# Reading an antibody interface with a bacterial ferredoxin

The target is the ferredoxin component of carbazole 1,9a-dioxygenase from Sphingomonadales: MTRHRLATLDDVPETGSKAFDVDGRSVLVCRSSAGVFAIENMCSHAYALLEGGKVKGPYIFCPLHGIRFNMRDGTPNGTLTKKPIAVYETELIGDEIYADIPND

The starting binder is an antibody Fv: VH: QVQLVQSGAEVKKPGASVKVSCKGSGYTSTRIIIHWVRQAPGQRLEWIGEIDLKYAETKYNQKFKGRVTLTVDISASTAYMELSSLRSEDTAVYYCARMERISRNFIFSIWGQGTLVTVSS VL: DVVMTQSPLSLPVTPGEPASISCRSSQSSPYKYSNKNLNWYLQKPGQSPQLLIYGVSNRFSGVPDRFSGSGSGTDFTLKISRVEAEDVGVYYCMQIGPNSITFGQGTKVEIK

The site includes the target's loop around Tyr47, the nearby Glu40 and Met42, and a second loop carrying Thr81, Lys82, Lys83 and Pro84. Numbering runs sequentially along each chain.

Nothing here has been measured in an assay: the structures and all effects on binding are a model's predictions. Each candidate is made from, and compared with, the best design so far, called the parent.

## 1. What does methionine in place of heavy-chain Arg101 do?

Computed binding goes down, and the parent stays. In CDR-H3, arginine forms a salt bridge with target Glu40, hydrogen-bonds to the Asn41 backbone and rests against Met42. Methionine packs against several target residues but makes neither polar bond, which may explain the loss.

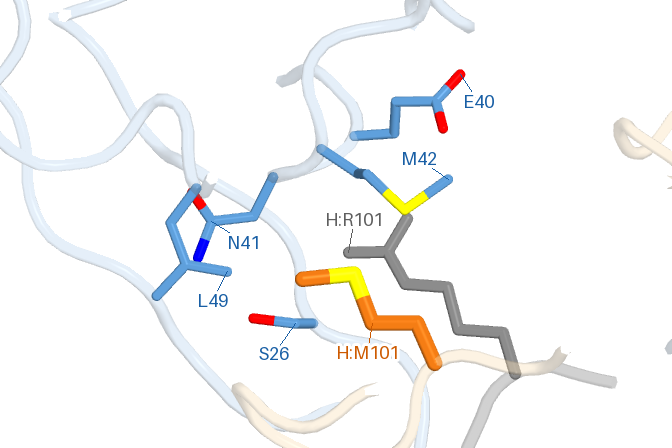
Methionine in place of heavy-chain Arg101, with the old side chain gray, the new one orange, and target Ser26, Glu40, Asn41, Met42 and Leu49 blue. Here and below, any dashes link polar atoms that lie close in one sampled model; the text goes by what most predictions agree on, which may be fewer bonds.

## 2. What about isoleucine in place of light-chain Ser34?

The mutation is predicted to be tolerated, but is not kept. This CDR-L1 serine only grazes target Leu49, whereas isoleucine lies against Tyr47 and Ala48. The extra packing brings no evident benefit.

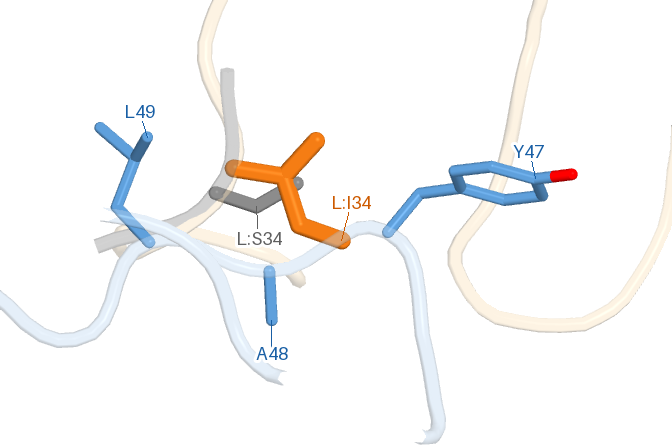
Isoleucine in place of light-chain Ser34, with target Tyr47, Ala48 and Leu49.

## 3. How does proline fare in place of light-chain Ile96?

Computed binding holds steady, so the parent remains. Both residues meet target Tyr47 from CDR-L3. Small packing gains elsewhere may be offset by losses, including the backbone hydrogen bond from light-chain Pro98 to that tyrosine.

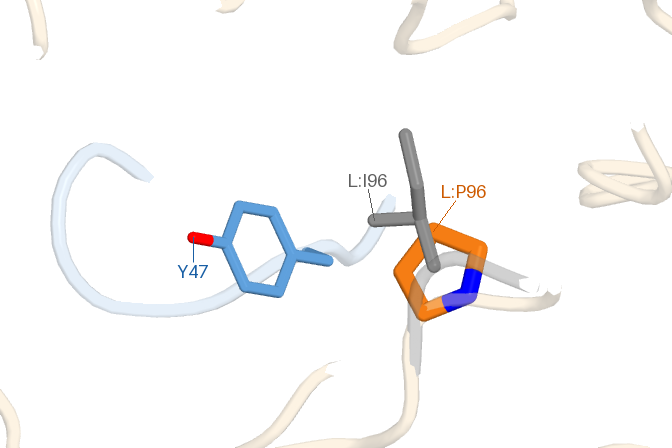
Proline in place of light-chain Ile96, beside target Tyr47.

## 4. What follows from valine in place of light-chain Tyr33?

Predicted binding is about the same, and valine is not adopted. The CDR-L1 tyrosine covers target Glu51, Gly52 and Pro63, while valine sits against Tyr47 and Ala48. One patch of packing seems to substitute for another.

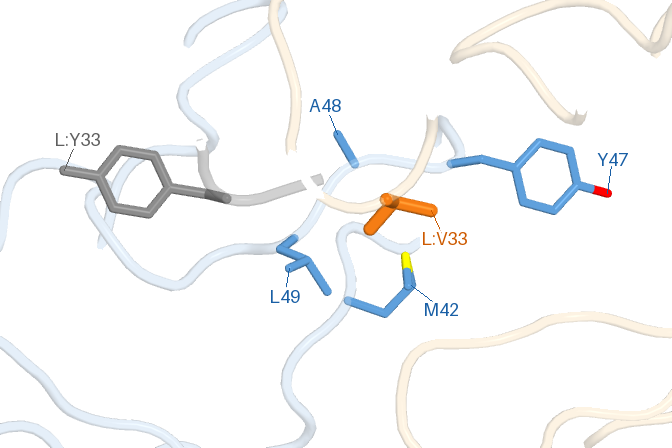
Valine in place of light-chain Tyr33, with the parent overlaid on the new pose near target Met42, Tyr47, Ala48 and Leu49.

## 5. And phenylalanine in place of heavy-chain Tyr55?

This is predicted to be tolerated, without displacing the parent. The CDR-H2 ring still lies against target Lys83 and Pro84 and now reaches Lys82, suggesting that the hydroxyl is dispensable.

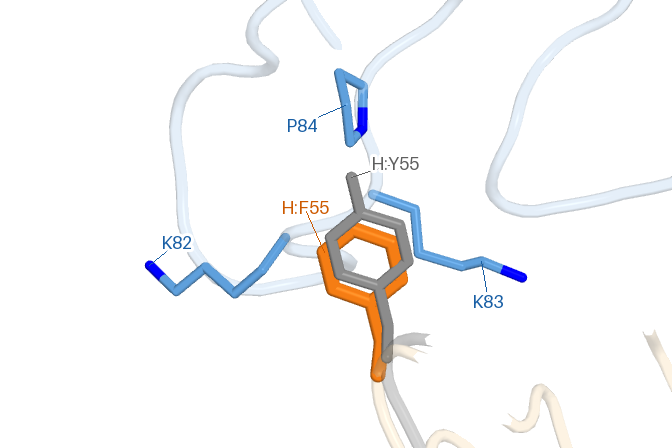
Phenylalanine in place of heavy-chain Tyr55, with target Lys82, Lys83 and Pro84.

## 6. What happens with leucine in place of heavy-chain Asp52, and arginine in place of both heavy-chain Lys59 and light-chain Asn35?

The candidate is a far poorer predicted binder and is dropped. In the parent, the aspartate pairs with target Lys83, the lysine hydrogen-bonds to the target's His45 backbone, and the asparagine touches target Leu49. Leucine cannot form that salt bridge, but with three mutations and no reliable modelled complex, the cause is uncertain.

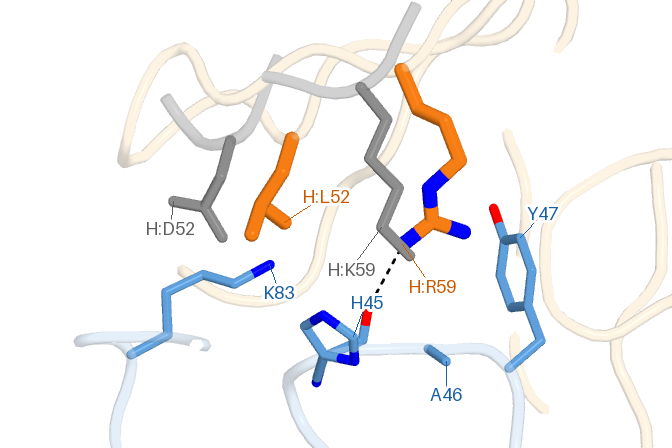
Arginine and leucine in place of heavy-chain Lys59 and Asp52, with target His45, Ala46, Tyr47 and Lys83.

## 7. What about arginine in place of heavy-chain Glu50, with asparagine in place of heavy-chain Arg104?

Computed binding goes down sharply, and the parent stands. The glutamate hydrogen-bonds to target Tyr47, while the original arginine contacts target Leu49 and pairs with Glu51. Reversing one charge and removing another could disrupt both patches, though the candidate's placement is too uncertain to tell.

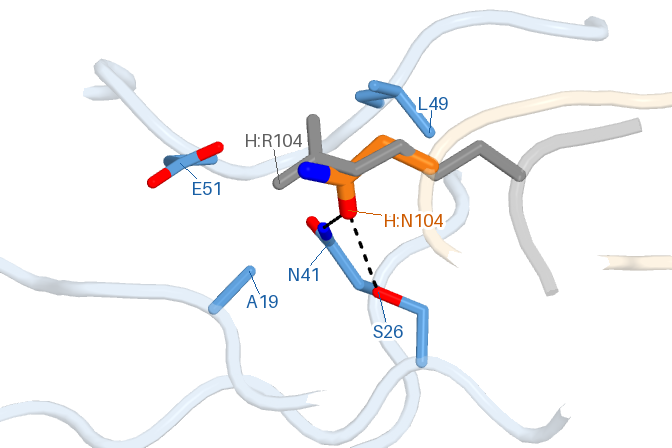
Asparagine in place of heavy-chain Arg104, with target Ala19, Ser26, Asn41, Leu49 and Glu51.

## 8. What does phenylalanine in place of heavy-chain Ile107 do?

It is predicted to strengthen binding, and this candidate becomes the parent. Neither residue makes lasting contact with the target, so contacts do not explain the gain. The ring might help support the shape of CDR-H3.

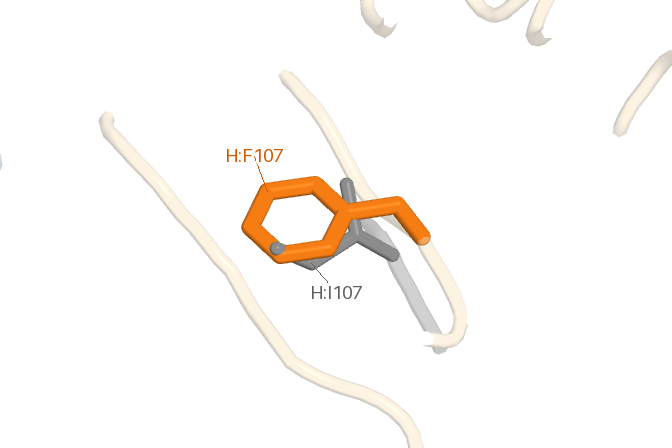
Phenylalanine in place of heavy-chain Ile107, with no target residue near enough to show.

## 9. How do asparagine in place of heavy-chain Asp52, tyrosine in place of heavy-chain Arg104 and histidine in place of light-chain Tyr33 fare?

Together they are predicted to be severely damaging, and none is kept. The original residues respectively pair with target Lys83, touch Leu49, and engage Leu49 and Pro63. No dependable pose emerges. As in candidate 6, losing the aspartate's charge is a suspect, but it is not tested alone.

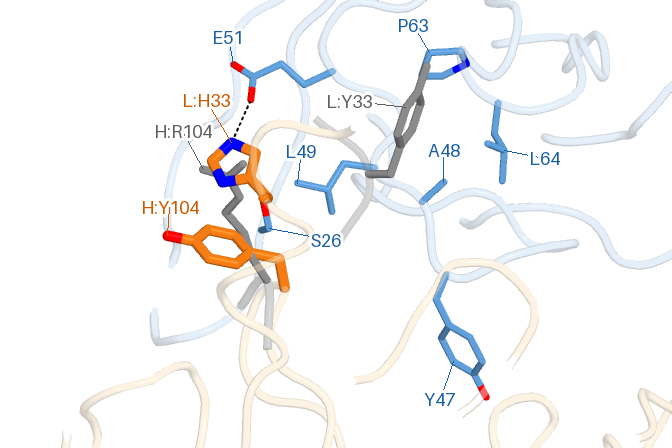
Tyrosine in place of heavy-chain Arg104 and histidine in place of light-chain Tyr33, with target residues including Leu49, Glu51 and Pro63.

## 10. What comes of aspartate in place of light-chain Asn99?

Computed binding is essentially unchanged, and the parent stays. This CDR-L3 asparagine only brushes target Ala46 and His65. Aspartate adds an equally faint touch on Leu64, so its charge apparently finds little to do.

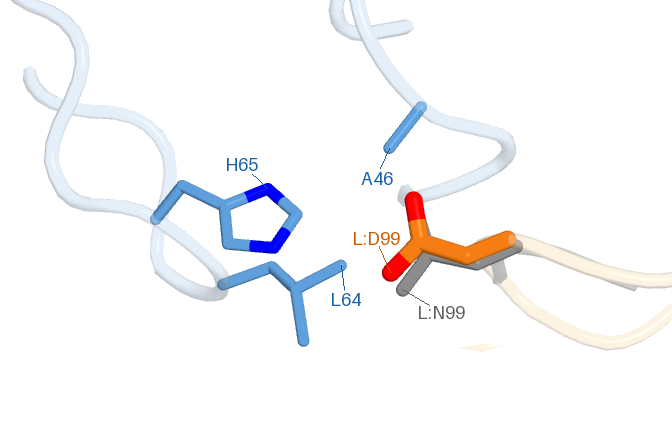
Aspartate in place of light-chain Asn99, with target Ala46, Leu64 and His65.

## 11. What about valine in place of light-chain Ile96, with leucine in place of light-chain Gly97?

The pair makes a better predicted binder, and both mutations carry forward. Valine packs against target Tyr47 as isoleucine does, and leucine, like glycine, hardly reaches it. The contacts offer no explanation, though replacing a flexible glycine could steady CDR-L3.

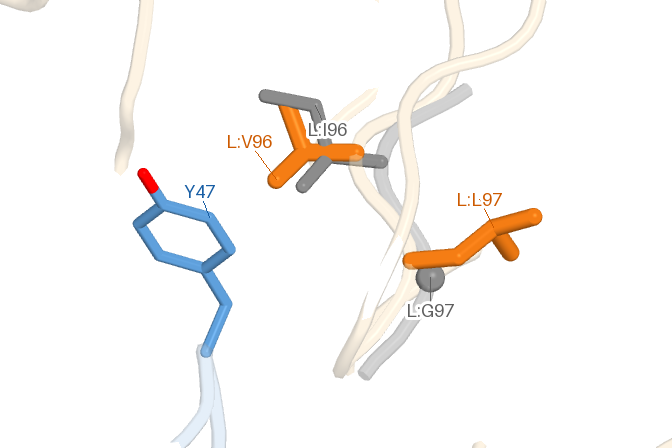
Valine and leucine in place of light-chain Ile96 and Gly97, beside target Tyr47.

## 12. What happens with phenylalanine in place of heavy-chain Arg101 and aspartate in place of light-chain Asn99?

The combination is predicted to be tolerated, but is not retained. Phenylalanine gives up arginine's bonds to target Glu40 and Asn41 and packs against Ser26, Asn41, Met42 and Leu49, while aspartate stays peripheral. Methionine reaches the same residues in candidate 1 and fares worse. The larger ring may compensate here, as may new contacts such as a hydrogen bond from light-chain Tyr33 to target Glu51.

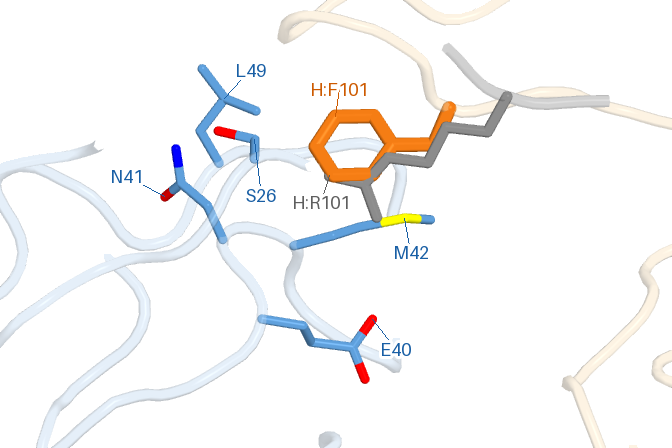
Phenylalanine in place of heavy-chain Arg101, with target Ser26, Glu40, Asn41, Met42 and Leu49.

## 13. How does aspartate fare in place of heavy-chain Glu57?

It is predicted to weaken binding greatly and is discarded. From CDR-H2, glutamate hydrogen-bonds to target Thr81 and the Lys82 backbone. Aspartate, one carbon shorter, loses both bonds while gaining a salt bridge with target Lys83. The charge is identical, so reach appears to be what matters.

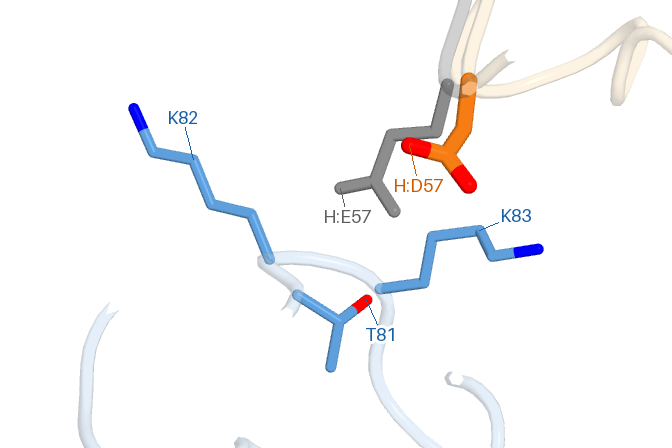
Aspartate in place of heavy-chain Glu57, with target Thr81, Lys82 and Lys83.

## 14. What follows from tyrosine in place of heavy-chain Arg31, methionine in place of heavy-chain Glu50 and glycine in place of light-chain Asn99?

Computed binding drops steeply, leaving the parent in place. The arginine pairs with target Glu40, the glutamate bonds to Tyr47, and the asparagine skims the site's edge. The candidate cannot be positioned reliably. It shares the loss of heavy-chain Glu50 with candidate 7, which implicates that residue without isolating it.

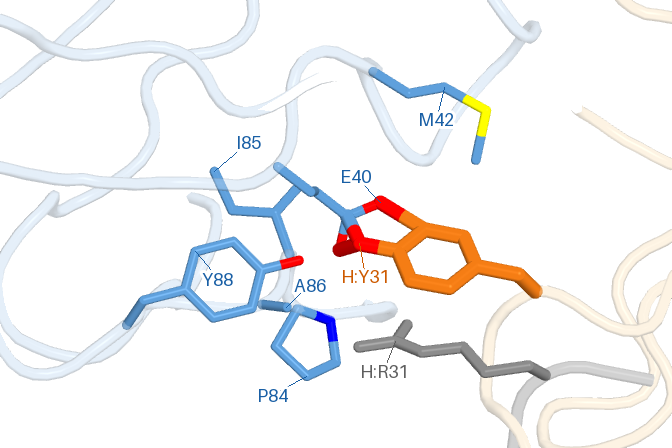
Tyrosine in place of heavy-chain Arg31, with target residues including Glu40, Met42 and Pro84.

## 15. And aspartate in place of heavy-chain Tyr55, with serine in place of heavy-chain Arg101?

This is a much poorer predicted binder and is set aside. It removes both the ring that rests on the target's Lys83 loop and the partner of target Glu40. Two short side chains probably leave too little packing, but there is no trustworthy pose to confirm it.

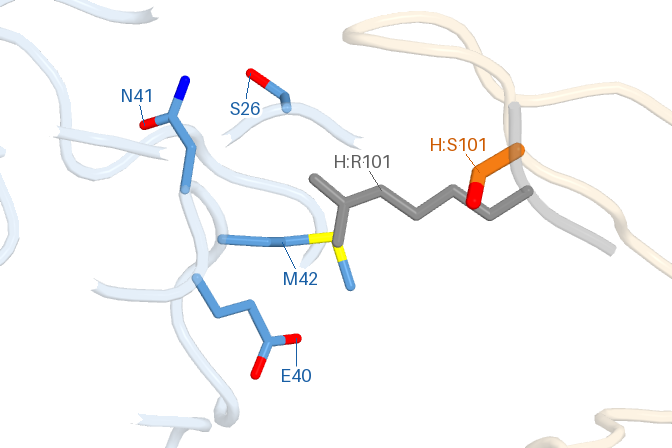
Serine in place of heavy-chain Arg101, with target Ser26, Glu40, Asn41 and Met42.

## 16. What about tyrosine in place of heavy-chain Phe106, asparagine in place of light-chain Tyr31 and aspartate in place of light-chain Asn99?

Computed binding goes up, and all three join the parent. The new CDR-H3 tyrosine keeps phenylalanine's packing against target Met42 and Tyr47. The asparagine gives up a contact with target Leu64, and the aspartate remains marginal. Elsewhere, heavy-chain Tyr55 and Lys59 gain packing against target Lys82 and His45, respectively. No single mutation can take the credit.

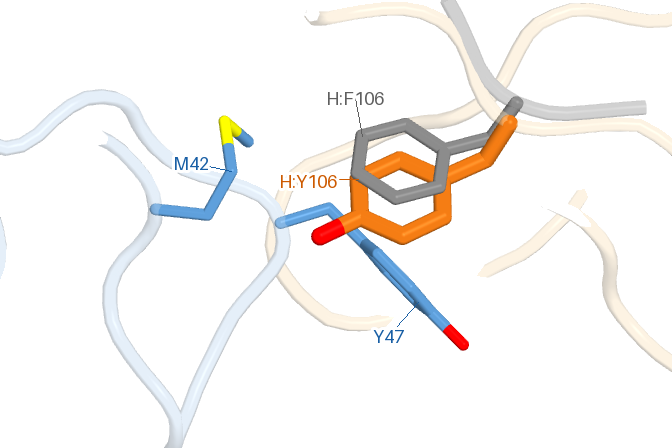
Tyrosine in place of heavy-chain Phe106, with target Met42 and Tyr47.

## 17. What does tryptophan in place of heavy-chain Arg31 do?

The mutation is predicted to be advantageous and is kept. In CDR-H1, arginine forms a salt bridge with target Glu40 and a hydrogen bond to the Pro84 backbone, while tryptophan holds no consistent contact. Heavy-chain Arg104 gains packing against target Met42, but the contacts do not readily explain the improvement.

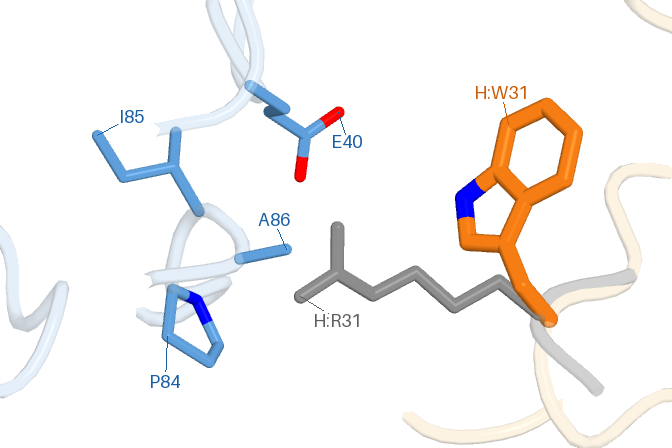
Tryptophan in place of heavy-chain Arg31, with target Glu40, Pro84, Ile85 and Ala86.

## 18. How does arginine fare in place of heavy-chain Tyr55?

It is predicted to be very damaging, so tyrosine stays. The ring lies across target Lys82, Lys83 and Pro84, and with arginine no convincing complex forms in the model. A positive charge beside two lysines is plausibly unfavorable. Since phenylalanine is tolerated and the aspartate-bearing candidate is not, losing the ring may also matter.

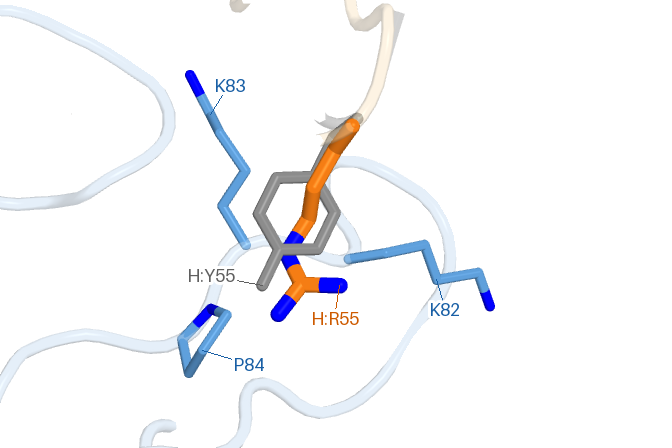
Arginine in place of heavy-chain Tyr55, with target Lys82, Lys83 and Pro84.

## What does this target want from a binder?

The best design is candidate 17, a far better predicted binder than the start: VH: QVQLVQSGAEVKKPGASVKVSCKGSGYTSTWIIIHWVRQAPGQRLEWIGEIDLKYAETKYNQKFKGRVTLTVDISASTAYMELSSLRSEDTAVYYCARMERISRNYFFSIWGQGTLVTVSS VL: DVVMTQSPLSLPVTPGEPASISCRSSQSSPNKYSNKNLNWYLQKPGQSPQLLIYGVSNRFSGVPDRFSGSGSGTDFTLKISRVEAEDVGVYYCMQVLPDSITFGQGTKVEIK

It carries heavy-chain Trp31, Tyr106 and Phe107, and light-chain Asn31, Val96, Leu97 and Asp99.

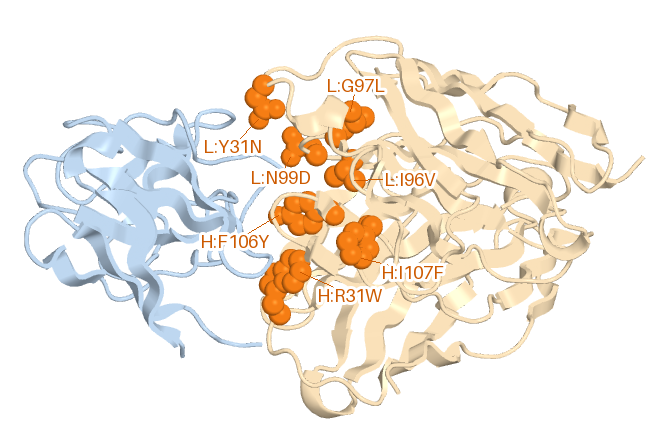
The whole final complex, with the target pale blue, the binder pale orange and side chains that differ from the start as orange spheres.

The predictions favor enclosing target Tyr47. Heavy-chain His35 and Glu50 supply hydrogen bonds, heavy-chain Met99 and Tyr106 and light-chain Val96 provide packing, and light-chain Pro98 bonds to its backbone.

Along the target's Thr81 to Pro84 loop, they favor an aromatic ring at heavy-chain position 55, the full reach of heavy-chain Glu57 and, less certainly, the charge of heavy-chain Asp52. Near target Glu40 and Met42, heavy-chain position 101 suits arginine, with phenylalanine a possible alternative. Aromatic residues at heavy-chain positions 31 and 107 are also favored despite making no steady contact.

On the heavy chain, the predictions argue against arginine at 55, a shorter acid at 57 and methionine at 101. They also caution against removing the acids at 50 and 52, although that evidence comes only from combined mutations.